# Fitting a nanobody to an archaeal AsnC/Lrp ligand-binding domain

An exposed strand edge offers hydrogen bonds only to a partner that approaches with the proper geometry, while the helix beside it mixes greasy and polar side chains. A nanobody has to satisfy both surfaces at this site on an archaeal transcription regulator, an AsnC/Lrp ligand-binding domain-containing protein. All structures and binding outcomes here come from computation, not measurement.

Target sequence: MRRGLDVFVGVVSDEKAPTAEVAARIMQVKGVERVYELTGNFDIMVQASSDSASALNGVIENIRACEGVVSSTTYLVLEAHENR

Starting nanobody: QVQLQESGGGLVQAGGSLRLSCAASGRTSSIHGMGWFRQAPGKEREFVATVLLKYGLTVYADFVKGRFTLSRDNAKNMVYLQMNSLKPEDTAVYYCGASNRVILSTDREEYDYWGQGTQVTVSS

The predicted pose of the binder on its target:
Amino acid sequence: MRRGLDVFVGVVSDEKAPTAEVAARIMQVKGVERVYELTGNFDIMVQASSDSASALNGVIENIRACEGVVSSTTYLVLEAHENR
Amino acid sequence: QVQLQESGGGLVQAGGSLRLSCAASGRTSSIHGMGWFRQAPGKEREFVATVLLKYGLTVYADFVKGRFTLSRDNAKNMVYLQMNSLKPEDTAVYYCGASNRVILSTDREEYDYWGQGTQVTVSS
Repeated sequence: MRRGLDVFVGVVSDEKAPTAEVAARIMQVKGVERVYELTGNFDIMVQASSDSASALNGVIENIRACEGVVSSTTYLVLEAHENR
Repeated sequence: QVQLQESGGGLVQAGGSLRLSCAASGRTSSIHGMGWFRQAPGKEREFVATVLLKYGLTVYADFVKGRFTLSRDNAKNMVYLQMNSLKPEDTAVYYCGASNRVILSTDREEYDYWGQGTQVTVSS
């Protein structure tokens, strides 16, 4: 289905910003497909994709630039395995 | 066991350029992410630019605004930071960091290995 590169981006958000508002800003970034609010070390996990590594750099940078994002850590998806 | 050695720092006038280098040695096959952080006097160490070595994914701090370019030479286990249009506020000790995890992060806590740092001083 997808013909590009996939990443998950773990986001630590500003304590003073409602996490849902930060998530809503991230949802507006081109290339973002899903946004999850999490327990644990990250406040938000972002699922995003793009057609190339250079375009993906842009998506990652735009997520980091959202108001309320303190830091980001990106995991490149190498292989997906599904039950069906 | 990985060692990182920075070089290329020095004194430069505002508007000038410097190129920093970071050489990795030791168990370099275990290194997947590398990059640059900096620390000015009285400030916390802050993110500058990092890369996933195999895949070329990069991220830059907002203050870079296209002035710095991170590049890599995987065959030599080197990363470089080309710093153009330098400003006095770029004055800091620049540290090379590396991670044995396949991650691209702006958080210094995700990097396991650090060099000794190289001083960059930009005079007005």

Numbering runs sequentially along each chain, with no antibody scheme. In the starting model, the nanobody's CDR3 runs along target strand residues S72 to Y75, while CDR2 and the adjoining framework cover the helix from target A53 to R64 and reach target L76 and L78. Mutations are always in the nanobody, and each variant is compared with the parent sequence, the best design so far.

## S105Y

S105 in CDR3 packs against target T73 and hydrogen-bonds to it and to the backbone of target S72. Tyrosine here is predicted to be deleterious. The variant has no reliable pose, but a ring probably cannot fit where the small hydroxyl sits.

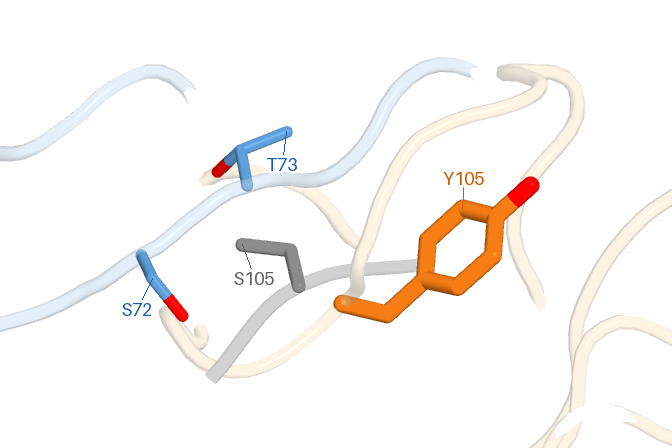
S105Y overlaid on the parent's pose, with the old side chain gray, the new one orange and target S72 and T73 blue. Dashes in these pictures mark polar contacts in a single prediction; a bond that most other predictions lack is treated as absent in the text.

## V102T

V102, also in CDR3, only grazes target T74. The mutation is predicted to be neutral. Threonine keeps valine's shape and makes no lasting contact, so its hydroxyl seems to have little to offer.

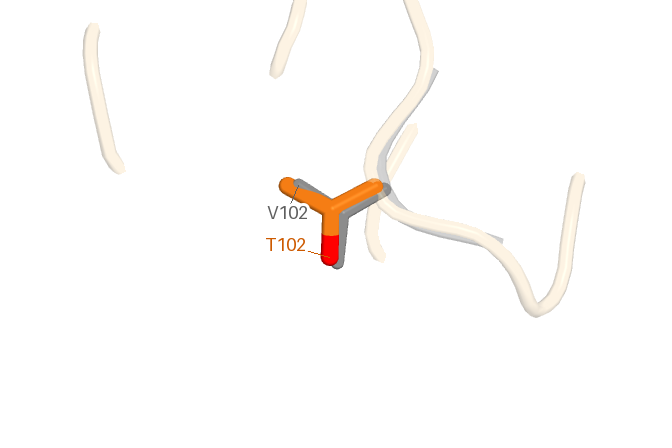
V102T, with no target residue near enough to draw.

## G56V and T106N

G56 in CDR2 brushes target N57, and T106 in CDR3 pairs backbone to backbone with target S72, with a further hydrogen bond to that backbone. Computed binding goes down, and the pose becomes uncertain. Valine could strain the CDR2 loop, or asparagine could disturb the strand pairing.

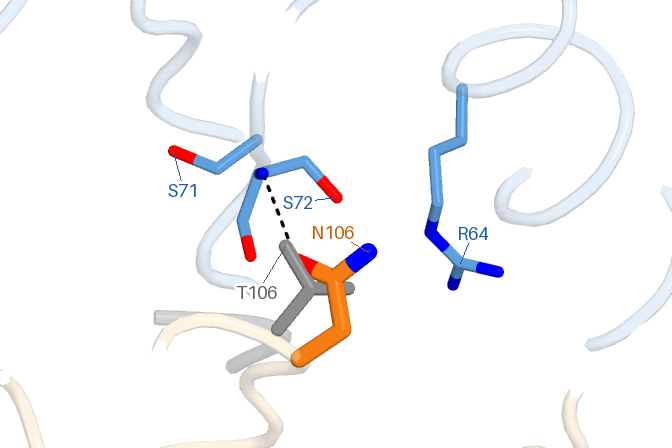
T106N beside target R64, S71 and S72.

## L57I, S105Y and T106D

L57 in CDR2 rests on a hydrophobic patch of target A53, L56 and L76, while S105 and T106 bond to the target strand. The predicted effect is negative, with no dependable pose. S105Y is unfavorable alone, so this says little about the other two mutations.

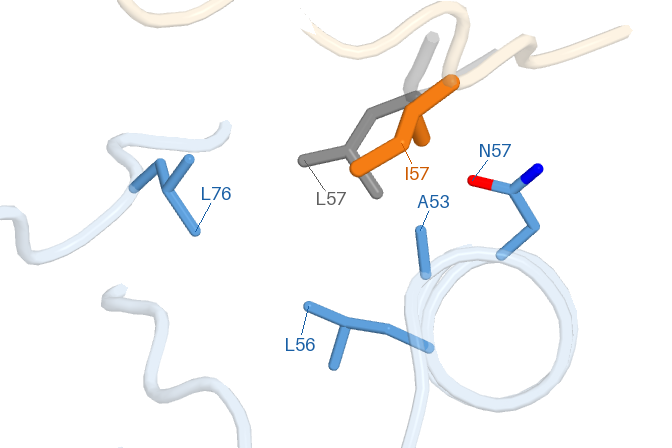
L57I overlaid on the parent's pose, near target A53, L56, N57 and L76.

## S105T and E110D

S105 bonds to target S72 and T73, and E110 in CDR3 lies at the fringe of target T73. Although both mutations are conservative, predicted affinity decreases and the placement is unreliable. Threonine's extra methyl may crowd the strand, but the shorter acid could also contribute.

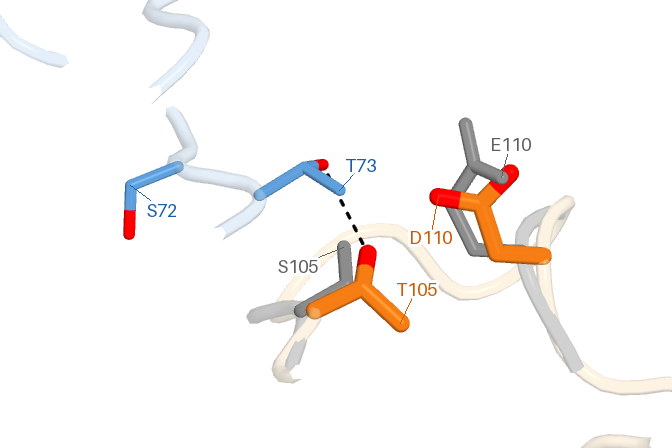
S105T and E110D with target S72 and T73.

## Y55R

Y55 in CDR2 lays its ring against target L76 and L78. Arginine is expected to hurt. No convincing pose emerges, plausibly because a flexible, charged side chain is a poor cover for leucines.

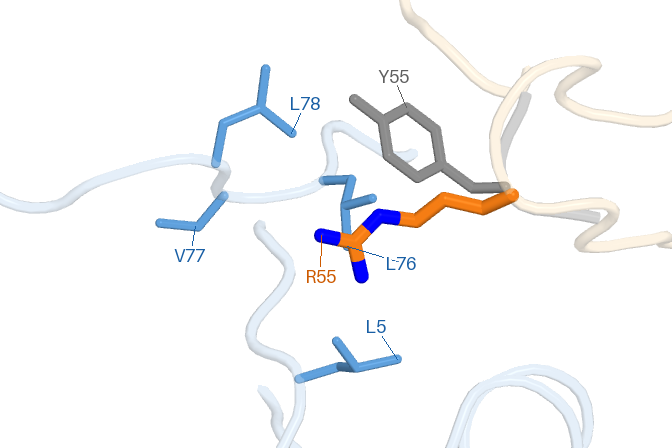
Y55R overlaid on the parent's pose, near target L5, L76, V77 and L78.

## I103L

I103 in CDR3 lies against target T73 and Y75. With leucine, computed binding is about the same. It touches the same residues, although nanobody L57 loses target L76, which suggests this spot accepts either aliphatic shape.

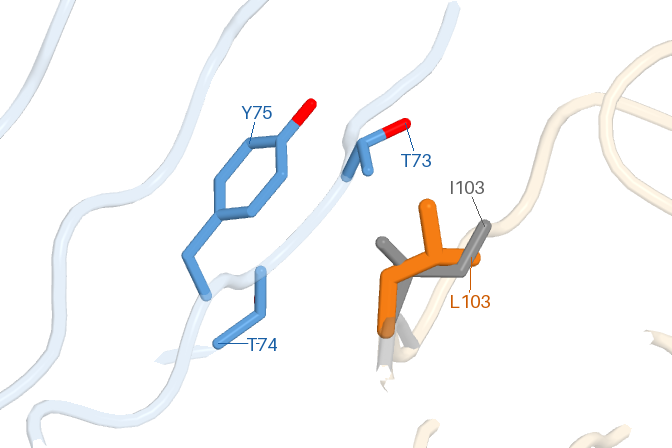
I103L against target T73, T74 and Y75.

## D107S

D107 in CDR3 makes glancing contact with target S71 and S72. Serine leaves predicted affinity essentially unchanged. It still skims target S72, and nanobody L57 again loses target L76. The charge at 107 appears dispensable in this parent.

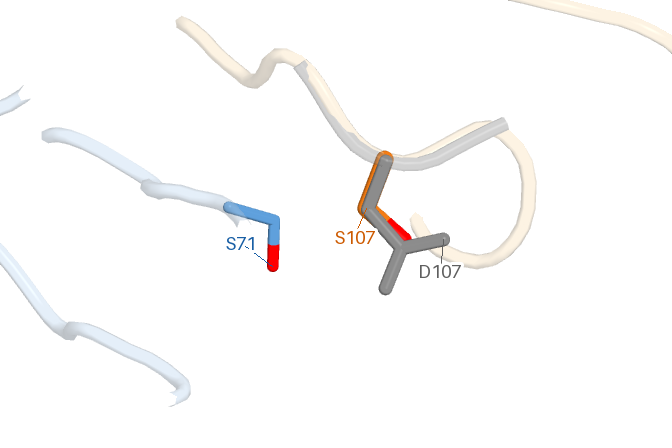
D107S near target S71.

## L104I and T106R

L104 packs on target T74 and pairs with its backbone, and T106 pairs with target S72. Together these mutations are predicted to be deleterious, leaving no trustworthy pose. Isoleucine's branching might upset the pairing, or the arginine might be repelled by target R64.

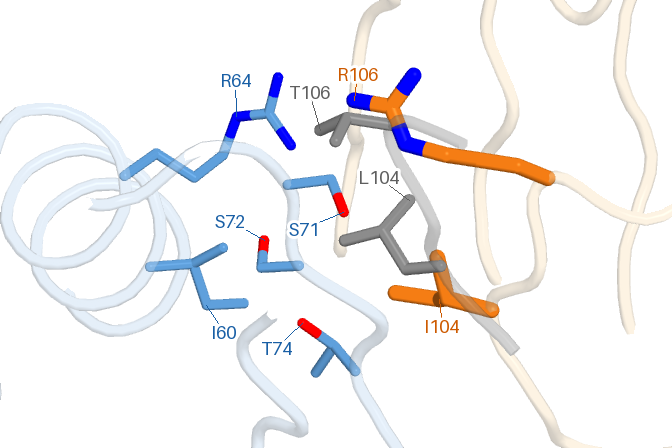
L104I and T106R among target I60, R64, S71, S72 and T74.

## G56A

G56 sits just within reach of target N57. The predicted effect of alanine is negligible. The contact stays marginal, so the loop seems to have room for a methyl without gaining from it.

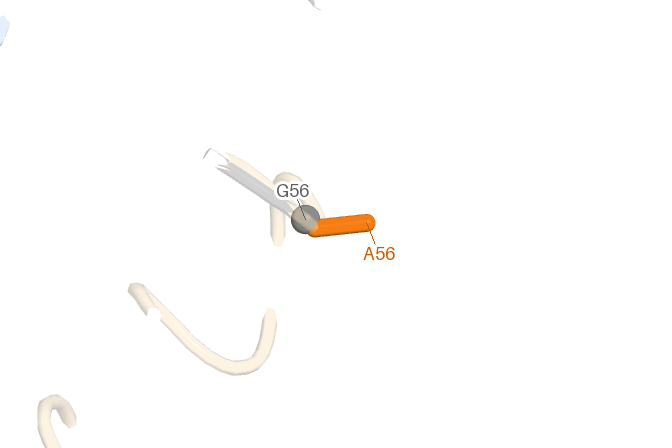
G56A, with no target residue close enough to show.

## L57N and S105Y

L57 covers target A53, L56 and L76, and S105 bonds to the target strand. Computed binding falls, and the nanobody cannot be placed with confidence. An amide should suit the hydrophobic patch poorly, but S105Y could account for the loss by itself.

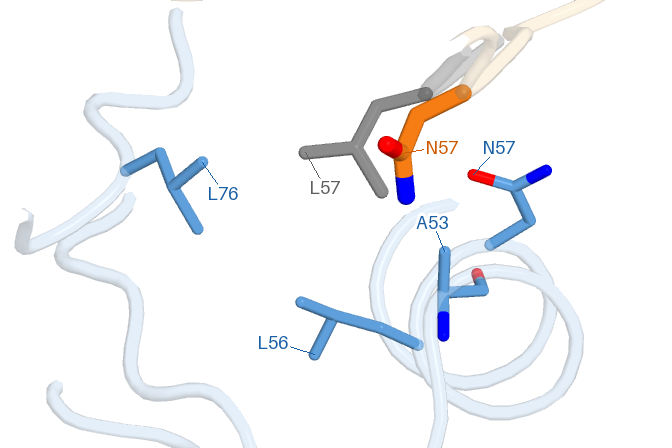
L57N overlaid on the parent's pose, near target A53, L56, N57 and L76.

## T106D and E110M

T106 bonds to the backbone of target S72, while E110 hardly reaches target T73. Predicted affinity increases, and this variant becomes the parent sequence. D106 keeps the bonds to target S72, packs against target R64 and S71, and forms a salt bridge with R64. M110 remains peripheral, and packing is lost between nanobody L57 and target L76 and between nanobody L104 and target T74.

The salt bridge is the likeliest explanation, though the mutations arrive together. The earlier variant containing T106D also carried L57I and S105Y, which may have masked any benefit.

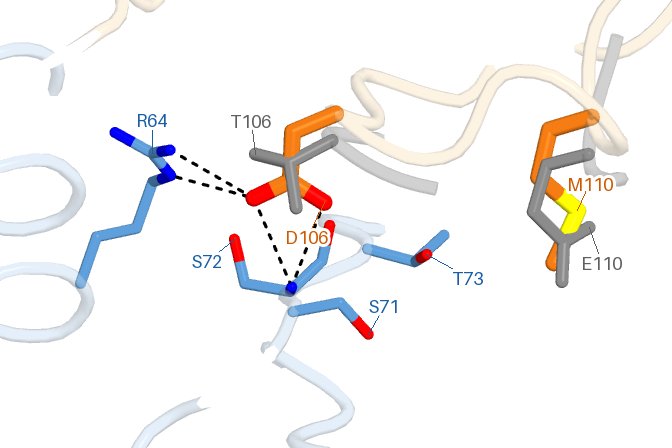
T106D and E110M with target R64, S71, S72 and T73.

## D106S

D106 now joins the target's strand, at S71 and S72, to its helix, at R64. Serine is expected to hurt, and the pose is no longer well defined. This single mutation supports a role for the carboxylate, since serine could make the backbone bonds but not the salt bridge.

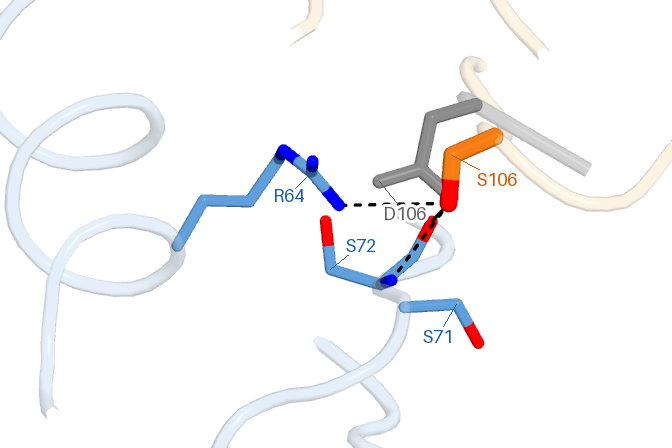
D106S beside target R64, S71 and S72.

## L57M, S105K and D106H

In this parent, L57 touches target A53, L56, N57 and I60, S105 bonds to the strand, and D106 pairs with target R64. Computed binding drops sharply, without a credible pose. Removing the acid while placing a long cation next door seems a likely cause, although no one mutation can be blamed.

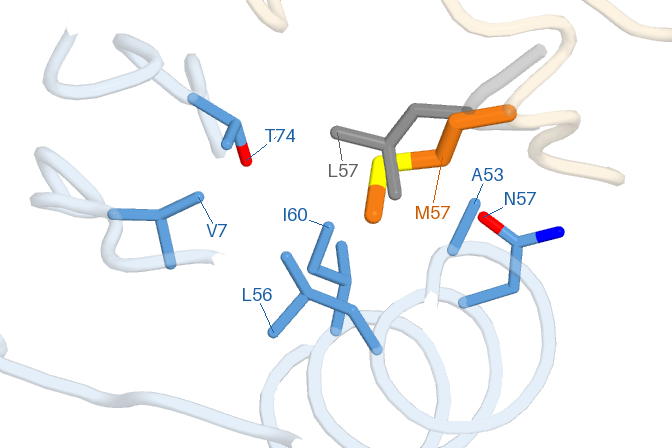
L57M overlaid on the parent's pose, among target V7, A53, L56, N57, I60 and T74.

## L57F, I103W and D106E

L57 lies on the target helix, I103 on target T73 and Y75, and D106 against target R64. The predicted effect is negative, and the pose is uncertain. The aromatics may be too bulky, or glutamate too long to combine the salt bridge with the bonds to target S72.

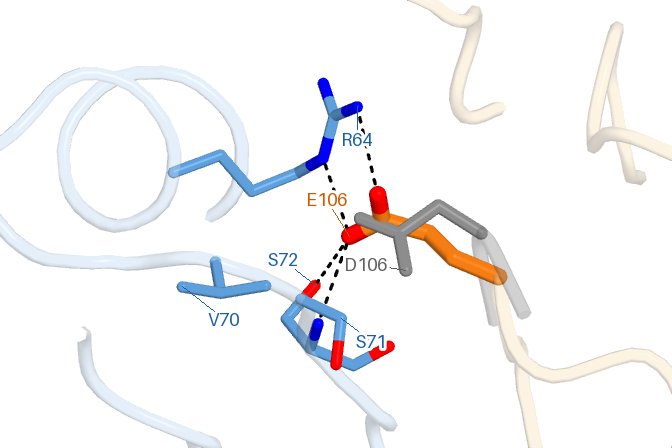
D106E near target R64, V70, S71 and S72.

## K54G

K54 in CDR2 has no persistent contact with the target. Glycine is predicted to be strongly beneficial, and the variant becomes the parent sequence. G54 makes no steady contact either, but in CDR3, D106 gains packing on target S72 and M110 on target F42. Contacts at 54 do not explain the gain; glycine may let CDR2 adopt a turn that seats the whole nanobody better.

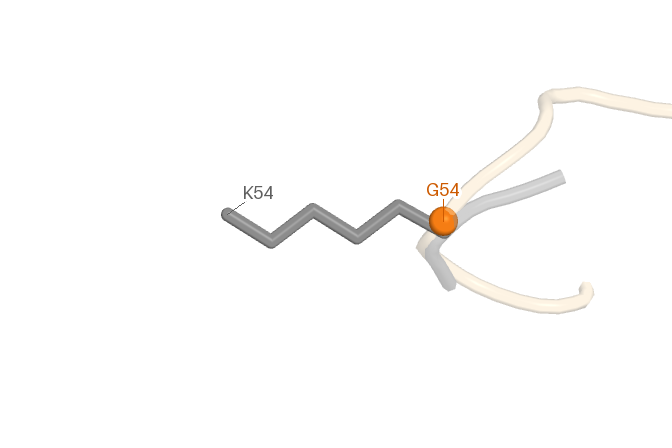
K54G, with no target residue within drawing distance.

## L52V and L57E

L52 in CDR2 grazes target L76, and L57 now rests on target A53 and L56. Predicted affinity decreases greatly, and no reliable pose remains. Burying a carboxylate against that nonpolar patch should be costly, though shortening L52 may add to the loss.

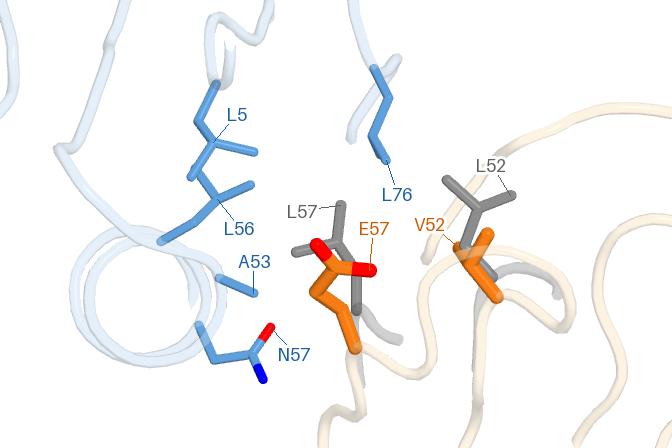
L57E and L52V near target L5, A53, L56, N57 and L76.

## T58V, S99I and V102Y

T58 in CDR2 hydrogen-bonds to target N57 through both backbone and side chain. In CDR3, S99 has no steady target contact and V102 skims target T74. Computed binding goes up, and all three mutations pass into the parent sequence.

V58 keeps only the backbone bond, I99 stays off the target, and Y102 remains marginal. Elsewhere, nanobody V59 gains packing on target I60 and nanobody D107 on target S71, while nanobody D62 loses its salt bridge to target R64. The loops may have settled differently, but the contacts single out no mutation.

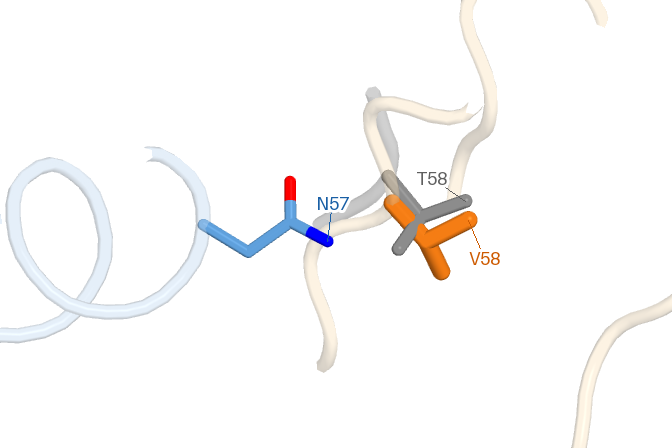
T58V beside target N57.

## M110P

M110 packs against target F42 and T73. Proline is predicted to be deleterious. It makes no stable target contact, and nanobody D107 loses target S71. The ring probably lacks methionine's reach and may also bend CDR3.

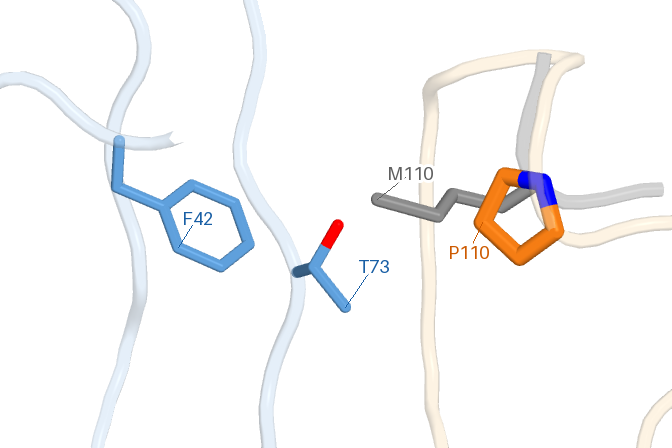
M110P with target F42 and T73.

## What this target wants

The best design carries K54G, T58V, S99I, V102Y, T106D and E110M. Its predicted binding is far better than that of the start, with moderate confidence in the modelled interface.

Final nanobody: QVQLQESGGGLVQAGGSLRLSCAASGRTSSIHGMGWFRQAPGKEREFVATVLLGYGLVVYADFVKGRFTLSRDNAKNMVYLQMNSLKPEDTAVYYCGAINRYILSDDREMYDYWGQGTQVTVSS

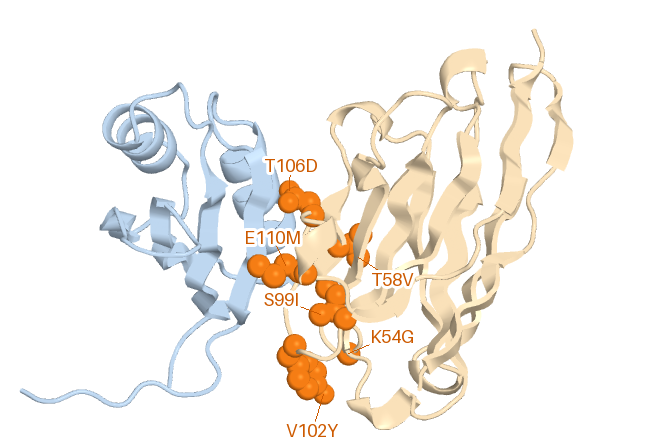
The final complex, with the target pale blue, the nanobody pale orange and the side chains that differ from the start as orange spheres.

Along the target strand, the predictions favor a CDR3 that pairs its backbone with target T74 and S72 through nanobody positions 104 and 106. They favor isoleucine or leucine at 103 against target T73 and Y75, a small serine at 105, and aspartate at 106 to meet target R64. Methionine at 110 reaches target F42.

On the helix side, they favor nonpolar cover: nanobody L57 on target A53 and L56, V59 on target I60, and Y55 on nearby target L76. The nanobody backbone at 58 and 60 bonds to target N57 and R64, and the hydroxyl at 58 appears dispensable. Glycine is favored at 54, even without touching the target.

The predictions argue against tyrosine at 105, serine in place of D106, arginine at 55 and proline at 110. Other enlargements at 105 and polar or charged residues at 57 also look unfavorable, though that evidence comes only from combined mutations.